The starting design is an antibody Fv that sits across a largely helical face of its target, a bacterial DUF4304 domain-containing protein. Every structure and binding outcome described here is computed, not measured.

Target: MPMLGDRGFSFDGSRTFRRSLSNGTIAQLVNFQLGQRSQEGRFTVNLGVFVLGELLSNPPAVTASNALEHHCSGPRRTRLGTMHPGLIPALANVPLVGALLGPKDVWWPFVEDQGRTDTSLRECLLLLERHGFAWLAQATPRGASDD

Starting design: VH: EVQLVQSGPELKKPGASVKVSCKASGYTITHHSTNWVRQAPGQGLEWMGWIIRSLDEITYADDFKGRFVFSLDTSVSTAYLQISSLKAEDTAVYYCERGSDYNNWGQGTLVTVSS VL: DIQVTQSPSSLSASVGDRVTITCITSTDVNNFLNWYQQKPGKVPKLLISGASNLQPGVPSRFSGSGSGTDFTLTISSLQPEDVATYYCLQSNVYTDTFGQGTKVEIK

Computed backbone of the complex, before any changes:
């Protein structure tokens, strides 16, 4: 939270941090998503860049102040966990094995064990600092300006 | 304009200490990691580690654990590299570099250690 | 720490030649591999980020490819101003590691 606030992201009171750009026509999004079913007790982080008017399929009520990751075009959204190299990287390049055991969309434990939750959050924030913010910048239209 | 301006060259004797400064301007220093990179004369680039203030994270590469200390003074937007118990093999150019984009380097600081 | 093996350590080629430099990492680094050019007495200059993303102002004769553990920098037509030492850098989640460097010269 402090890391995101220091960078100009505002929390919406739910699960989404948004940084407004270009007079509110663009938003960078960091969204924490709780897992369901097979991912219950875990979370992931969605990254997105919303551009007002870019997806014609968006309802007219969707703006930079309320956009979610699925309101971002495909090239302007990803999951932070896909930036993790995976648990068995040496096998990822072996044909057929790599498809089964290679890099994955990492989801982090969010359970009663506070030590595991703190470790999960710290790894997530390290990945965001190392690669996530750079990805958001690269996915943002050139010439966008801070608000 | 993003800039990283390092302190000037240092001439030291073995056993002394040195503190290299890296002043950042044009960005908020706590929004990016600050990397330290060494290049001995005629040699390649070596990543020494980073400091990430937003996470209270300091990481040293294996060869740089011990005598090398990174620190940050946010009030003056300055990162520091301190090397204690200087050895002749510490003679090198030391760079600071802004992480995340990997395209903003200080000009380098030559530290010469000779008897 | 992740090992990065860069090859060759040096090469000599003629103006107009196609030049390739490779980096192999000991573990999968996804696409987080950068390429730098360093001329004598100068700071390193980023050419390619994220394995294949050409930086603004870098000539289009430079290109990068690869993912996972095997990466290549290509200069499609070597020019006199390309005489430099080239480095790759892996930048995974936990550490950075430079390759040993490749010195490129004109015959």
């Amino acid at each position: 939270m402090p890391m995101l606030g220091d960078r100009g992201f505002s929390f919406d009171g739910s699960r989404t941090f948004r940084r407004s750009l270009s007079n509110g026509t663009i938003a960078q999004l960091v969204n924490f998503q709780l897992g369901q079913r097979s991912q219950e007790g875990r979370f992931t982080v969605n990254l997105g860049v919303f551009v007002l008017g870019e997806l014609l399929s968006n309802p007219p009520a969707v703006t930079a102040s309320n956009a979610l990751e699925h309101h971002c075009s495909g090239p302007r959204r990803t999951r932070l966990g896909t930036m993790h190299p995976g648990l068995i990287p040496a096998l990822a390049n072996v044909p057929l094995v790599g498809a089964l055991l290679g890099p994955k969309d990492v989801w982090w434990p969010f359970v009663e064990d506070q030590g595991r939750t703190d470790t999960s959050l710290r790894e997530c924030l390290l990945l965001l600092e190392r690669h996530g913010f750079a990805w958001l910048a690269q996915a943002t239209p050139r010439g966008a300006s801070d608000d | 304009e993003v800039q990283l301006v390092q302190s000037g060259p240092e001439l030291k004797k073995p056993g002394a200490s040195v503190k290299v400064s890296c002043k950042a301007s044009g960005y908020t220093i706590t929004h990016h990691s600050t990397n330290w990179v060494r290049q001995a004369p005629g040699q390649g680039l070596e990543w020494m580690g980073w400091i990430i203030r937003s996470l209270d994270e300091i990481t040293y590469a294996d060869d740089f654990k011990g005598r090398f200390v990174f620190s940050l003074d946010t009030s003056v937007s300055t990162a520091y590299l301190q090397i204690s118990s200087l050895k002749a093999e510490d003679t090198a150019v030391y760079y600071c570099e802004r992480g995340s984009d990997y395209n903003n380097w200080g000009q380098g600081t030559l530290v010469t250690v000779s008897s | 720490d992740i090992q990065v093996t860069q090859s060759p350590s040096s090469l000599s080629a003629s103006v107009g030649d196609r030049v390739t430099i490779t980096c192999i990492t000991s573990t999968d680094v996804n696409n987080f591999l950068n390429w730098y050019q360093q001329k004598p007495g100068k700071v390193p200059k980023l050419l390619i980020s994220g394995a294949s993303n050409l930086q603004p102002g870098v000539p289009s004769r430079f290109s990068g490819s690869g993912s996972g553990t095997d990466f290549t920098l290509t200069i499609s037509s070597l020019q006199p101003e390309d005489v430099a030492t080239y480095y790759c850098l892996q930048s995974n989640v936990y550490t950075d590691t430079f390759g040993q460097g490749t010195k490129v010269e004109i015959k």

Binder residues are marked HC (heavy chain) or LC (light chain), and unmarked residues belong to the target. Numbering runs sequentially along each chain, following no antibody scheme.

The first two HC loops reach Asp6, Arg7 and the helix from Arg122 to Arg130. The third LC loop gathers around Arg130, offering backbone hydrogen bonds and a salt bridge. Each mutant is built on the best design so far, called the parent sequence, and compared with it.

## Mutant 1

Problem: HC Leu55 rests against Leu125 and Leu126, and its backbone hydrogen-bonds to Arg122. What happens to binding with HC Leu55Phe?

Solution: Predicted binding deteriorates, so the parent sequence stays. No reliable pose emerges, but a rigid ring may fit these leucines poorly.

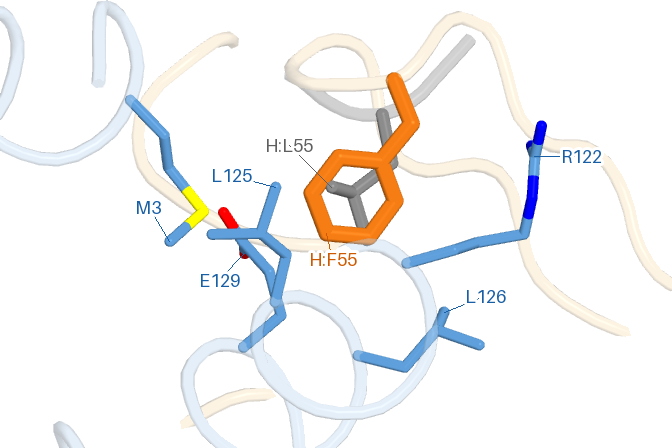
HC Leu55Phe beside Arg122, Leu125 and Leu126, with the old side chain gray, the new one orange and target residues blue. These views use one predicted model apiece and draw its polar contacts as dashes; the discussion ignores those that don't recur across predictions.

## Mutant 2

Problem: The backbone of LC Ser91 hydrogen-bonds to Arg130 and His131. Could LC Ser91Gly give a tighter hold?

Solution: No, a looser hold is predicted, and serine is kept. The pose is uncertain; glycine may make the loop too flexible to present its backbone steadily.

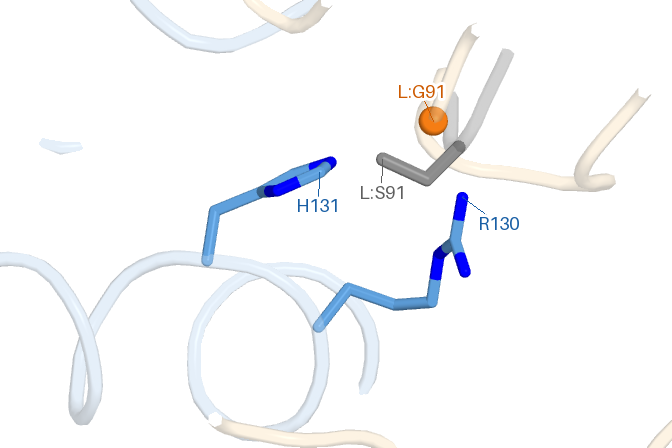
LC Ser91Gly with Arg130 and His131.

## Mutant 3

Problem: LC Tyr94 hydrogen-bonds to Glu123. Is LC Tyr94Leu bad news for binding?

Solution: Yes, modelled binding suffers, and tyrosine stays. Leucine has no hydroxyl to offer, a possible cause that cannot be checked without a dependable structure.

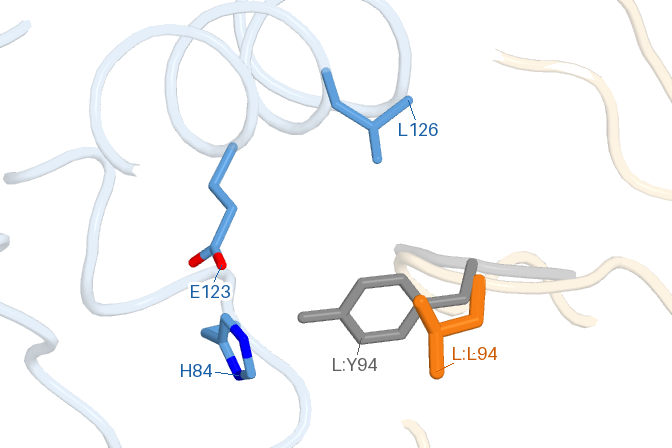
LC Tyr94Leu with His84, Glu123 and Leu126.

## Mutant 4

Problem: HC His31 touches Asp6 and Arg7 and shares a hydrogen bond with each. How does binding respond to HC His31Tyr?

Solution: Predicted binding improves, making this the parent sequence. Tyrosine lies against Pro2, Met3 and Asp6, keeping the backbone bond to Arg7. HC Thr28, HC His32 and HC Ser33 gain hydrogen bonds to Asp6, Arg7 and Glu129 respectively, though some contacts elsewhere with Met3 and Arg130 disappear. The larger ring probably covers the nonpolar proline and methionine better and helps settle the loop.

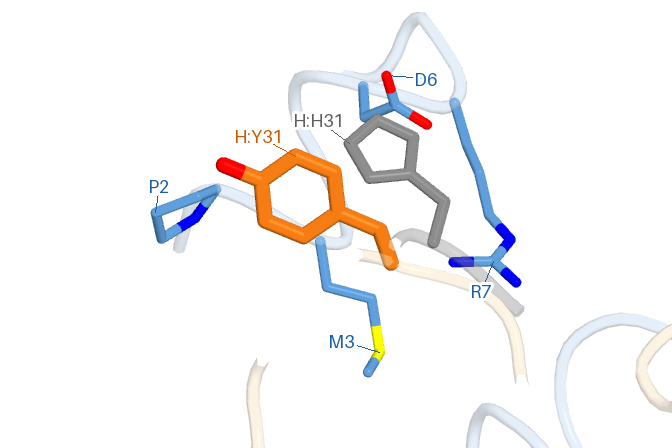
HC His31Tyr with Pro2, Met3, Asp6 and Arg7.

## Mutant 5

Problem: HC Tyr31 covers Pro2, Met3 and Asp6, and LC Phe32 meets Met83 and His131. HC Asp56 grazes Arg122, as HC Tyr102 does Arg130. Could HC Tyr31His/Asp56Gln/Tyr102Thr with LC Phe32Tyr tighten the hold?

Solution: No, the computed hold is far looser, with no trustworthy pose, and the mutant is dropped. Undoing the helpful tyrosine probably contributes, although the other substitutions may share the blame.

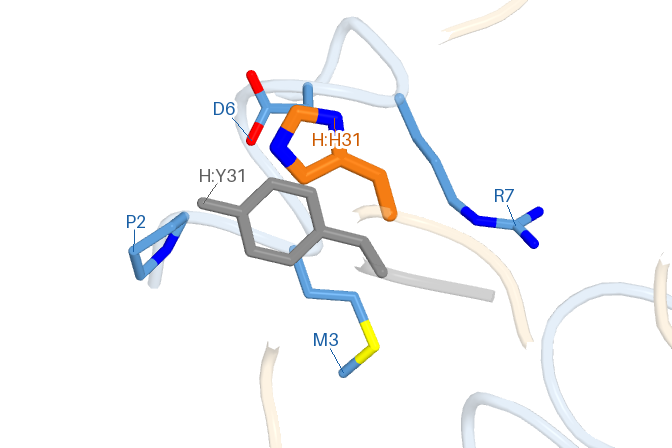
HC Tyr31His with Pro2, Met3, Asp6 and Arg7.

## Mutant 6

Problem: HC His32 touches and hydrogen-bonds to Arg7, and LC Asn53 does likewise with Gln138. Is HC His32Arg with LC Asn53Tyr bad news?

Solution: No, good news: predicted binding rises, and both substitutions carry forward. LC Tyr53 spreads over Gln138 and Arg142. HC Arg32 lies against Arg7 despite their like charges, and HC Ser100 gains a hydrogen bond to Arg7 as some bonds elsewhere vanish. Broader packing may outweigh the repulsion, but neither substitution can be credited alone.

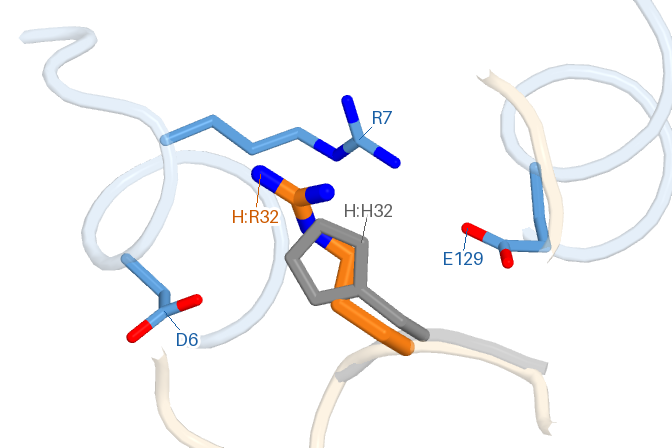
HC His32Arg with Asp6, Arg7 and Glu129.

## Mutant 7

Problem: HC Tyr31 covers the Pro2 patch, HC Arg32 flanks Arg7, LC Gln55 brushes Arg142, and the LC Asn92 backbone bonds to Arg130 and His131. What happens with HC Tyr31Asn/Arg32Tyr and LC Gln55Leu/Asn92Tyr?

Solution: Binding is expected to deteriorate, so the parent sequence stands. Both new HC residues touch Arg7, but HC Asn31 leaves Pro2, Met3 and Asp6. LC Tyr92 loses the backbone bonds, and LC Leu55 finds no lasting partner. The lost packing and bonds are plausible causes.

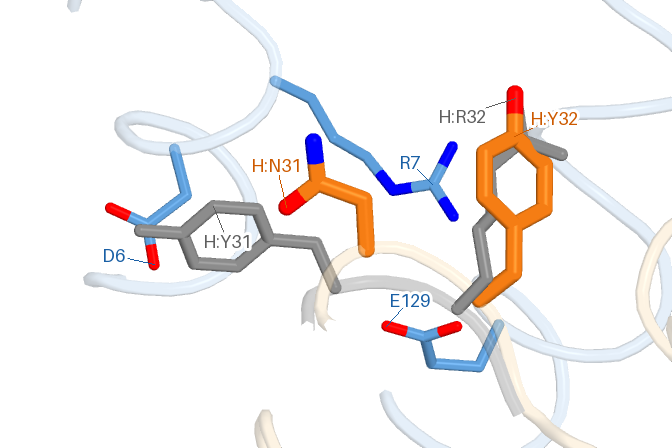
HC Tyr31Asn/Arg32Tyr with Asp6, Arg7 and Glu129.

## Mutant 8

Problem: LC Thr27 touches Ala90, while LC Tyr53 spans Gln138 and Arg142. Could LC Thr27Lys/Tyr53Trp strengthen the hold?

Solution: No, the modelled hold stays similar, and neither is adopted. Lysine only skims Asn93. Tryptophan gives up Arg142 but lies on Gln138 and hydrogen-bonds to it, perhaps an even exchange.

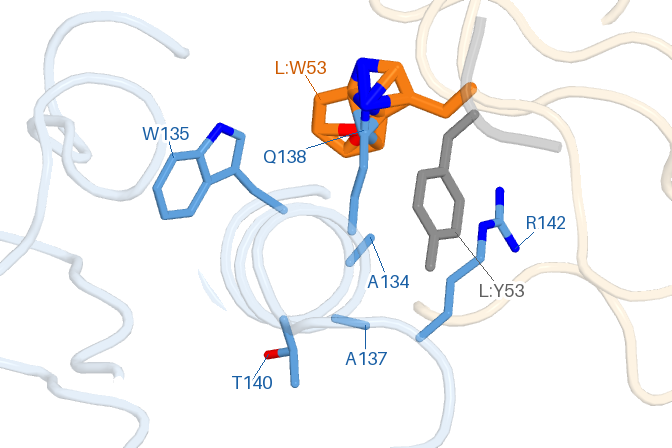
LC Tyr53Trp with Ala134, Gln138 and Arg142.

## Mutant 9

Problem: HC Trp50 leans on Leu126 and Arg130, HC Tyr102 bonds to the Arg130 backbone, and LC Ser49 bonds to Gln138. LC Val93 nestles among His84, Pro85, Leu126 and Leu127. Does HC Trp50Asp/Tyr102Glu with LC Ser49His/Val93Tyr spell trouble?

Solution: Yes, predicted binding suffers, and the mutant is set aside. HC Asp50 forms a salt bridge with Arg130 and LC Tyr93 bonds to the Glu123 backbone, but both leave Leu126. HC Glu102 and LC His49 lose their predecessors' hydrogen bonds. The new polar contacts apparently cannot repay these losses.

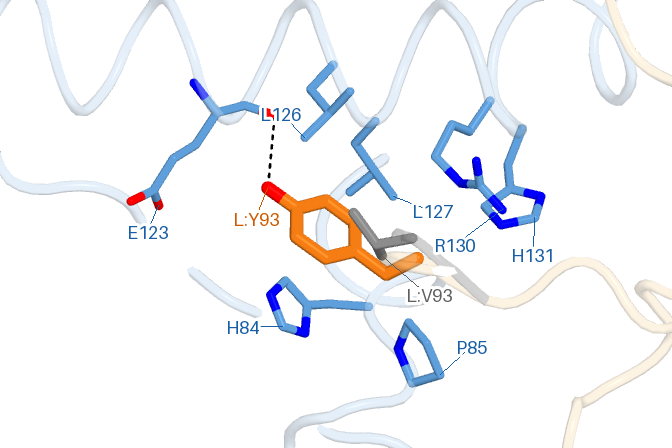
LC Val93Tyr with His84, Pro85, Glu123 and Leu127.

## Mutant 10

Problem: HC Leu55 sits against Met3, Leu125 and Leu126. HC Gly99 lightly touches Glu129, LC Gly50 brushes Gln138, and LC Ser91 skims Arg130 and His131. What follows from HC Leu55Gln/Gly99His with LC Gly50Glu/Ser91Trp?

Solution: Computed binding deteriorates sharply, and nothing is kept. No convincing pose shows why. Enlarging three small residues may crowd the interface, while glutamine brings a polar group to a greasy patch.

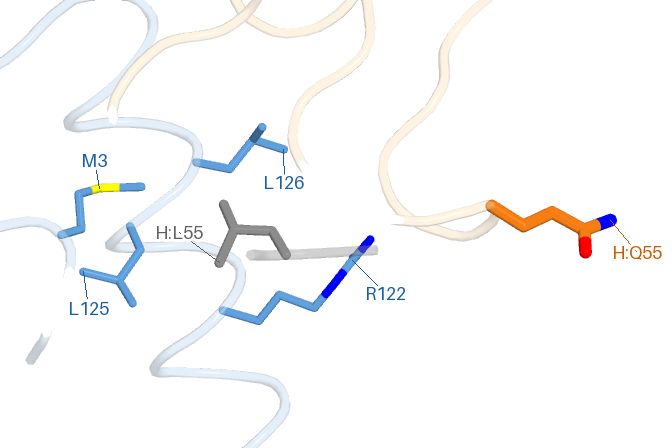
HC Leu55Gln with Met3, Arg122, Leu125 and Leu126.

## Mutant 11

Problem: LC Thr27 touches Ala90, LC Phe32 meets Met83 and His131, LC Ser49 bonds to Gln138, and LC Asp96 forms a salt bridge with Arg130. Could LC Thr27Ser/Phe32Gln/Ser49Asn/Asp96Ser give a firmer grip?

Solution: No, the predicted grip is similar, and the parent sequence remains. Packing on Ala90 and Met83 goes, but LC Gln32, LC Asn49 and LC Ser96 hydrogen-bond to His131, Gln138 and Arg130 respectively. Keeping these polar partners satisfied may cushion the changes.

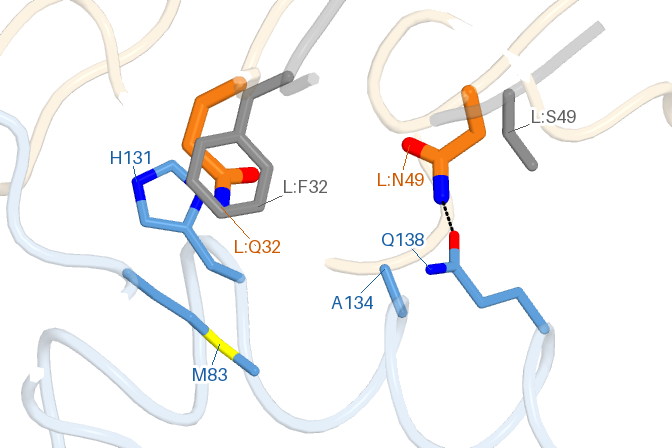
LC Phe32Gln/Ser49Asn with Met83, His131 and Gln138.

## Mutant 12

Problem: HC Tyr31 covers the Pro2 patch, HC Trp50 meets Leu126 and Arg130, and HC Gly99 grazes Glu129. LC Val93 touches His84, Pro85, Leu126 and Leu127. Is HC Tyr31Lys/Trp50Glu/Gly99Asn with LC Val93Asn bad news?

Solution: Yes, modelled binding suffers greatly, and the mutant is discarded. HC Glu50 pairs with Arg130, but HC Lys31 retains only Asp6, and neither HC Glu50 nor LC Asn93 covers Leu126. Polar side chains probably serve these hydrophobic surfaces poorly, even with an added salt bridge.

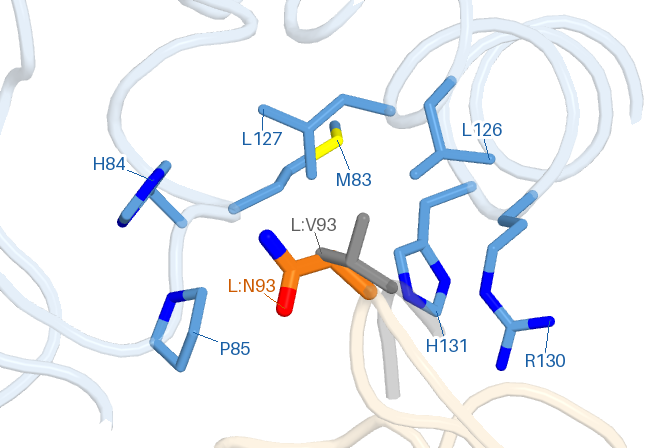
LC Val93Asn with His84, Pro85, Leu126 and Leu127.

## Mutant 13

Problem: The HC Asp56 backbone bonds to Arg122, and LC Asp96 balances the charge of Arg130. What happens with HC Asp56Ser and LC Asp96Phe?

Solution: Predicted binding falls steeply, the pose is unresolved, and both aspartates stay. Serine at LC position 96 can still hydrogen-bond to Arg130, whereas bulky phenylalanine cannot. That may explain the drop, although the HC substitution could also matter.

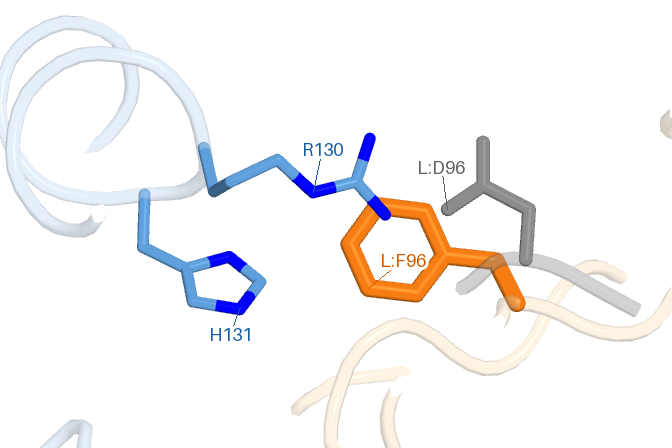
LC Asp96Phe with Arg130 and His131.

## Mutant 14

Problem: HC Arg32 presses against Arg7, bringing positive charges together. Could HC Arg32Gln tighten the hold?

Solution: No, the computed hold loosens, so arginine remains. Glutamine still touches Arg7, HC Ser100 loses its packing on Glu129, and LC Thr27 gains a bond to the Pro89 backbone. These contacts offer no clear explanation, but removing an apparent repulsion evidently need not help.

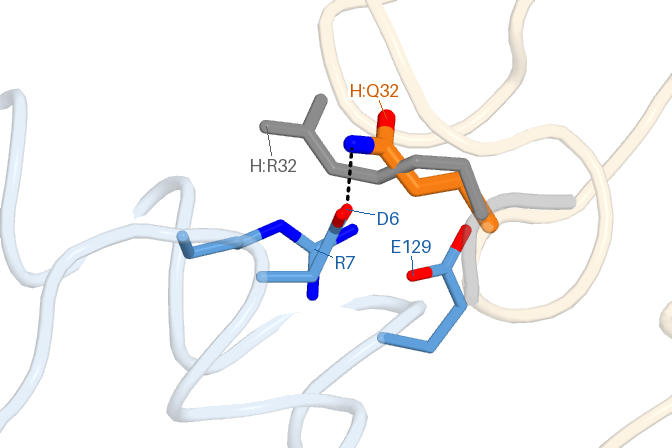
HC Arg32Gln with Asp6, Arg7 and Glu129.

## Mutant 15

Problem: HC Asp101 has no stable target contact. LC Asn92, LC Val93 and LC Thr95 bond to Arg130 through their backbones, with the valine also filling the patch around Pro85. Is HC Asp101Glu with LC Asn92Gly/Val93Arg/Thr95Val bad news?

Solution: No, good news: predicted binding rises, and all four join the parent sequence. HC Glu101 forms a salt bridge with Arg7. LC Arg93 keeps its backbone bond to Arg130 and hydrogen-bonds to the backbones of Pro85 and Leu87, while LC Gly92 and LC Val95 make only glancing contacts. Longer side chains seem to reach new partners, though individual contributions cannot be separated.

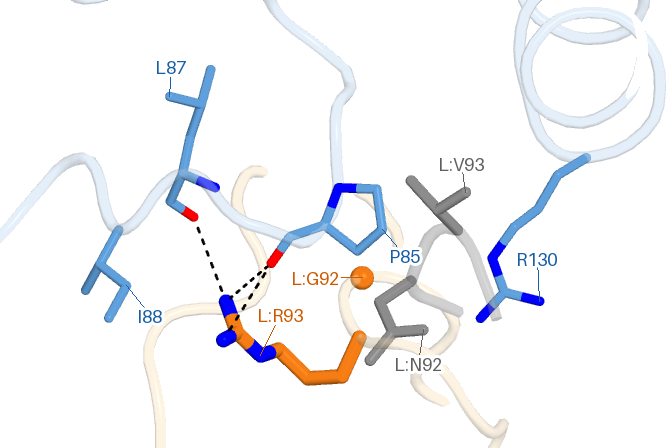
LC Asn92Gly/Val93Arg with Pro85, Leu87 and Arg130.

## Mutant 16

Problem: HC Glu57 and LC Asp96 form salt bridges with Arg122 and Arg130 respectively. LC Phe32 meets Met83 and His131, and LC Ser49 bonds to Gln138. What happens with HC Glu57Leu and LC Phe32Val/Ser49Asn/Asp96Arg?

Solution: Binding is predicted to deteriorate severely, and the parent sequence stands. The complex cannot be placed reliably, but removing both acids and introducing a positive charge near Arg130 are likely liabilities.

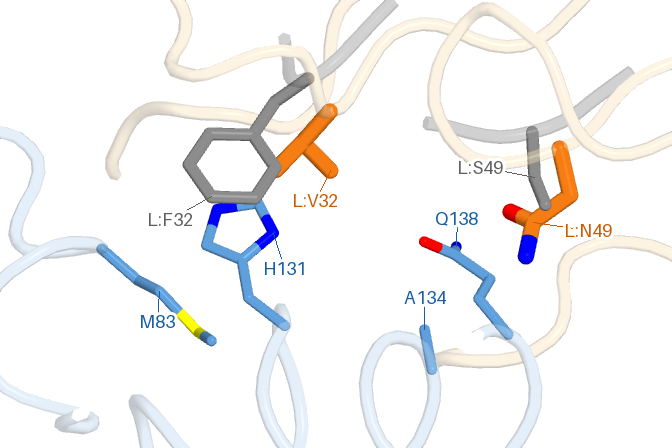
LC Phe32Val/Ser49Asn with Met83, His131 and Gln138.

## The resulting design

Mutant 15 is the best overall, with a confidently modelled interface and far better predicted binding than the start. It carries HC His31Tyr/His32Arg/Asp101Glu and LC Asn53Tyr/Asn92Gly/Val93Arg/Thr95Val.

Final design: VH: EVQLVQSGPELKKPGASVKVSCKASGYTITYRSTNWVRQAPGQGLEWMGWIIRSLDEITYADDFKGRFVFSLDTSVSTAYLQISSLKAEDTAVYYCERGSEYNNWGQGTLVTVSS VL: DIQVTQSPSSLSASVGDRVTITCITSTDVNNFLNWYQQKPGKVPKLLISGASYLQPGVPSRFSGSGSGTDFTLTISSLQPEDVATYYCLQSGRYVDTFGQGTKVEIK

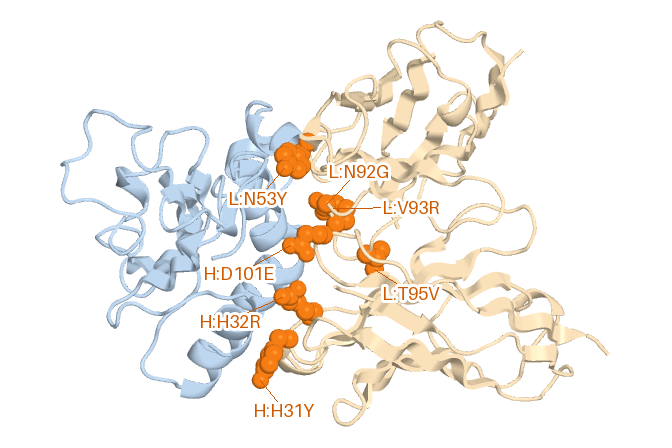
The final complex, with the target pale blue, the binder pale orange and side chains that differ from the start as orange spheres.

The predictions favor covering the target's nonpolar patches: tyrosine at HC 31 over Pro2 and Met3, leucine at HC 55 against Leu125 and Leu126, and probably tryptophan at HC 50. Single substitutions also favor arginine over glutamine at HC 32, serine over glycine at LC 91, and tyrosine over leucine at LC 94.

Combined substitutions give more tentative guidance. They favor acids at HC 57 and HC 101 facing Arg122 and Arg7, and an acid or small hydrogen-bonding residue at LC 96 facing Arg130. They also support an aromatic ring at LC 53 over Gln138 and a long hydrogen-bond donor at LC 93 reaching the Pro85 loop.

The predictions discourage trading hydrophobic coverage for a salt bridge, enlarging several small interface residues at once, and placing a bulky nonpolar or positive side chain at LC 96.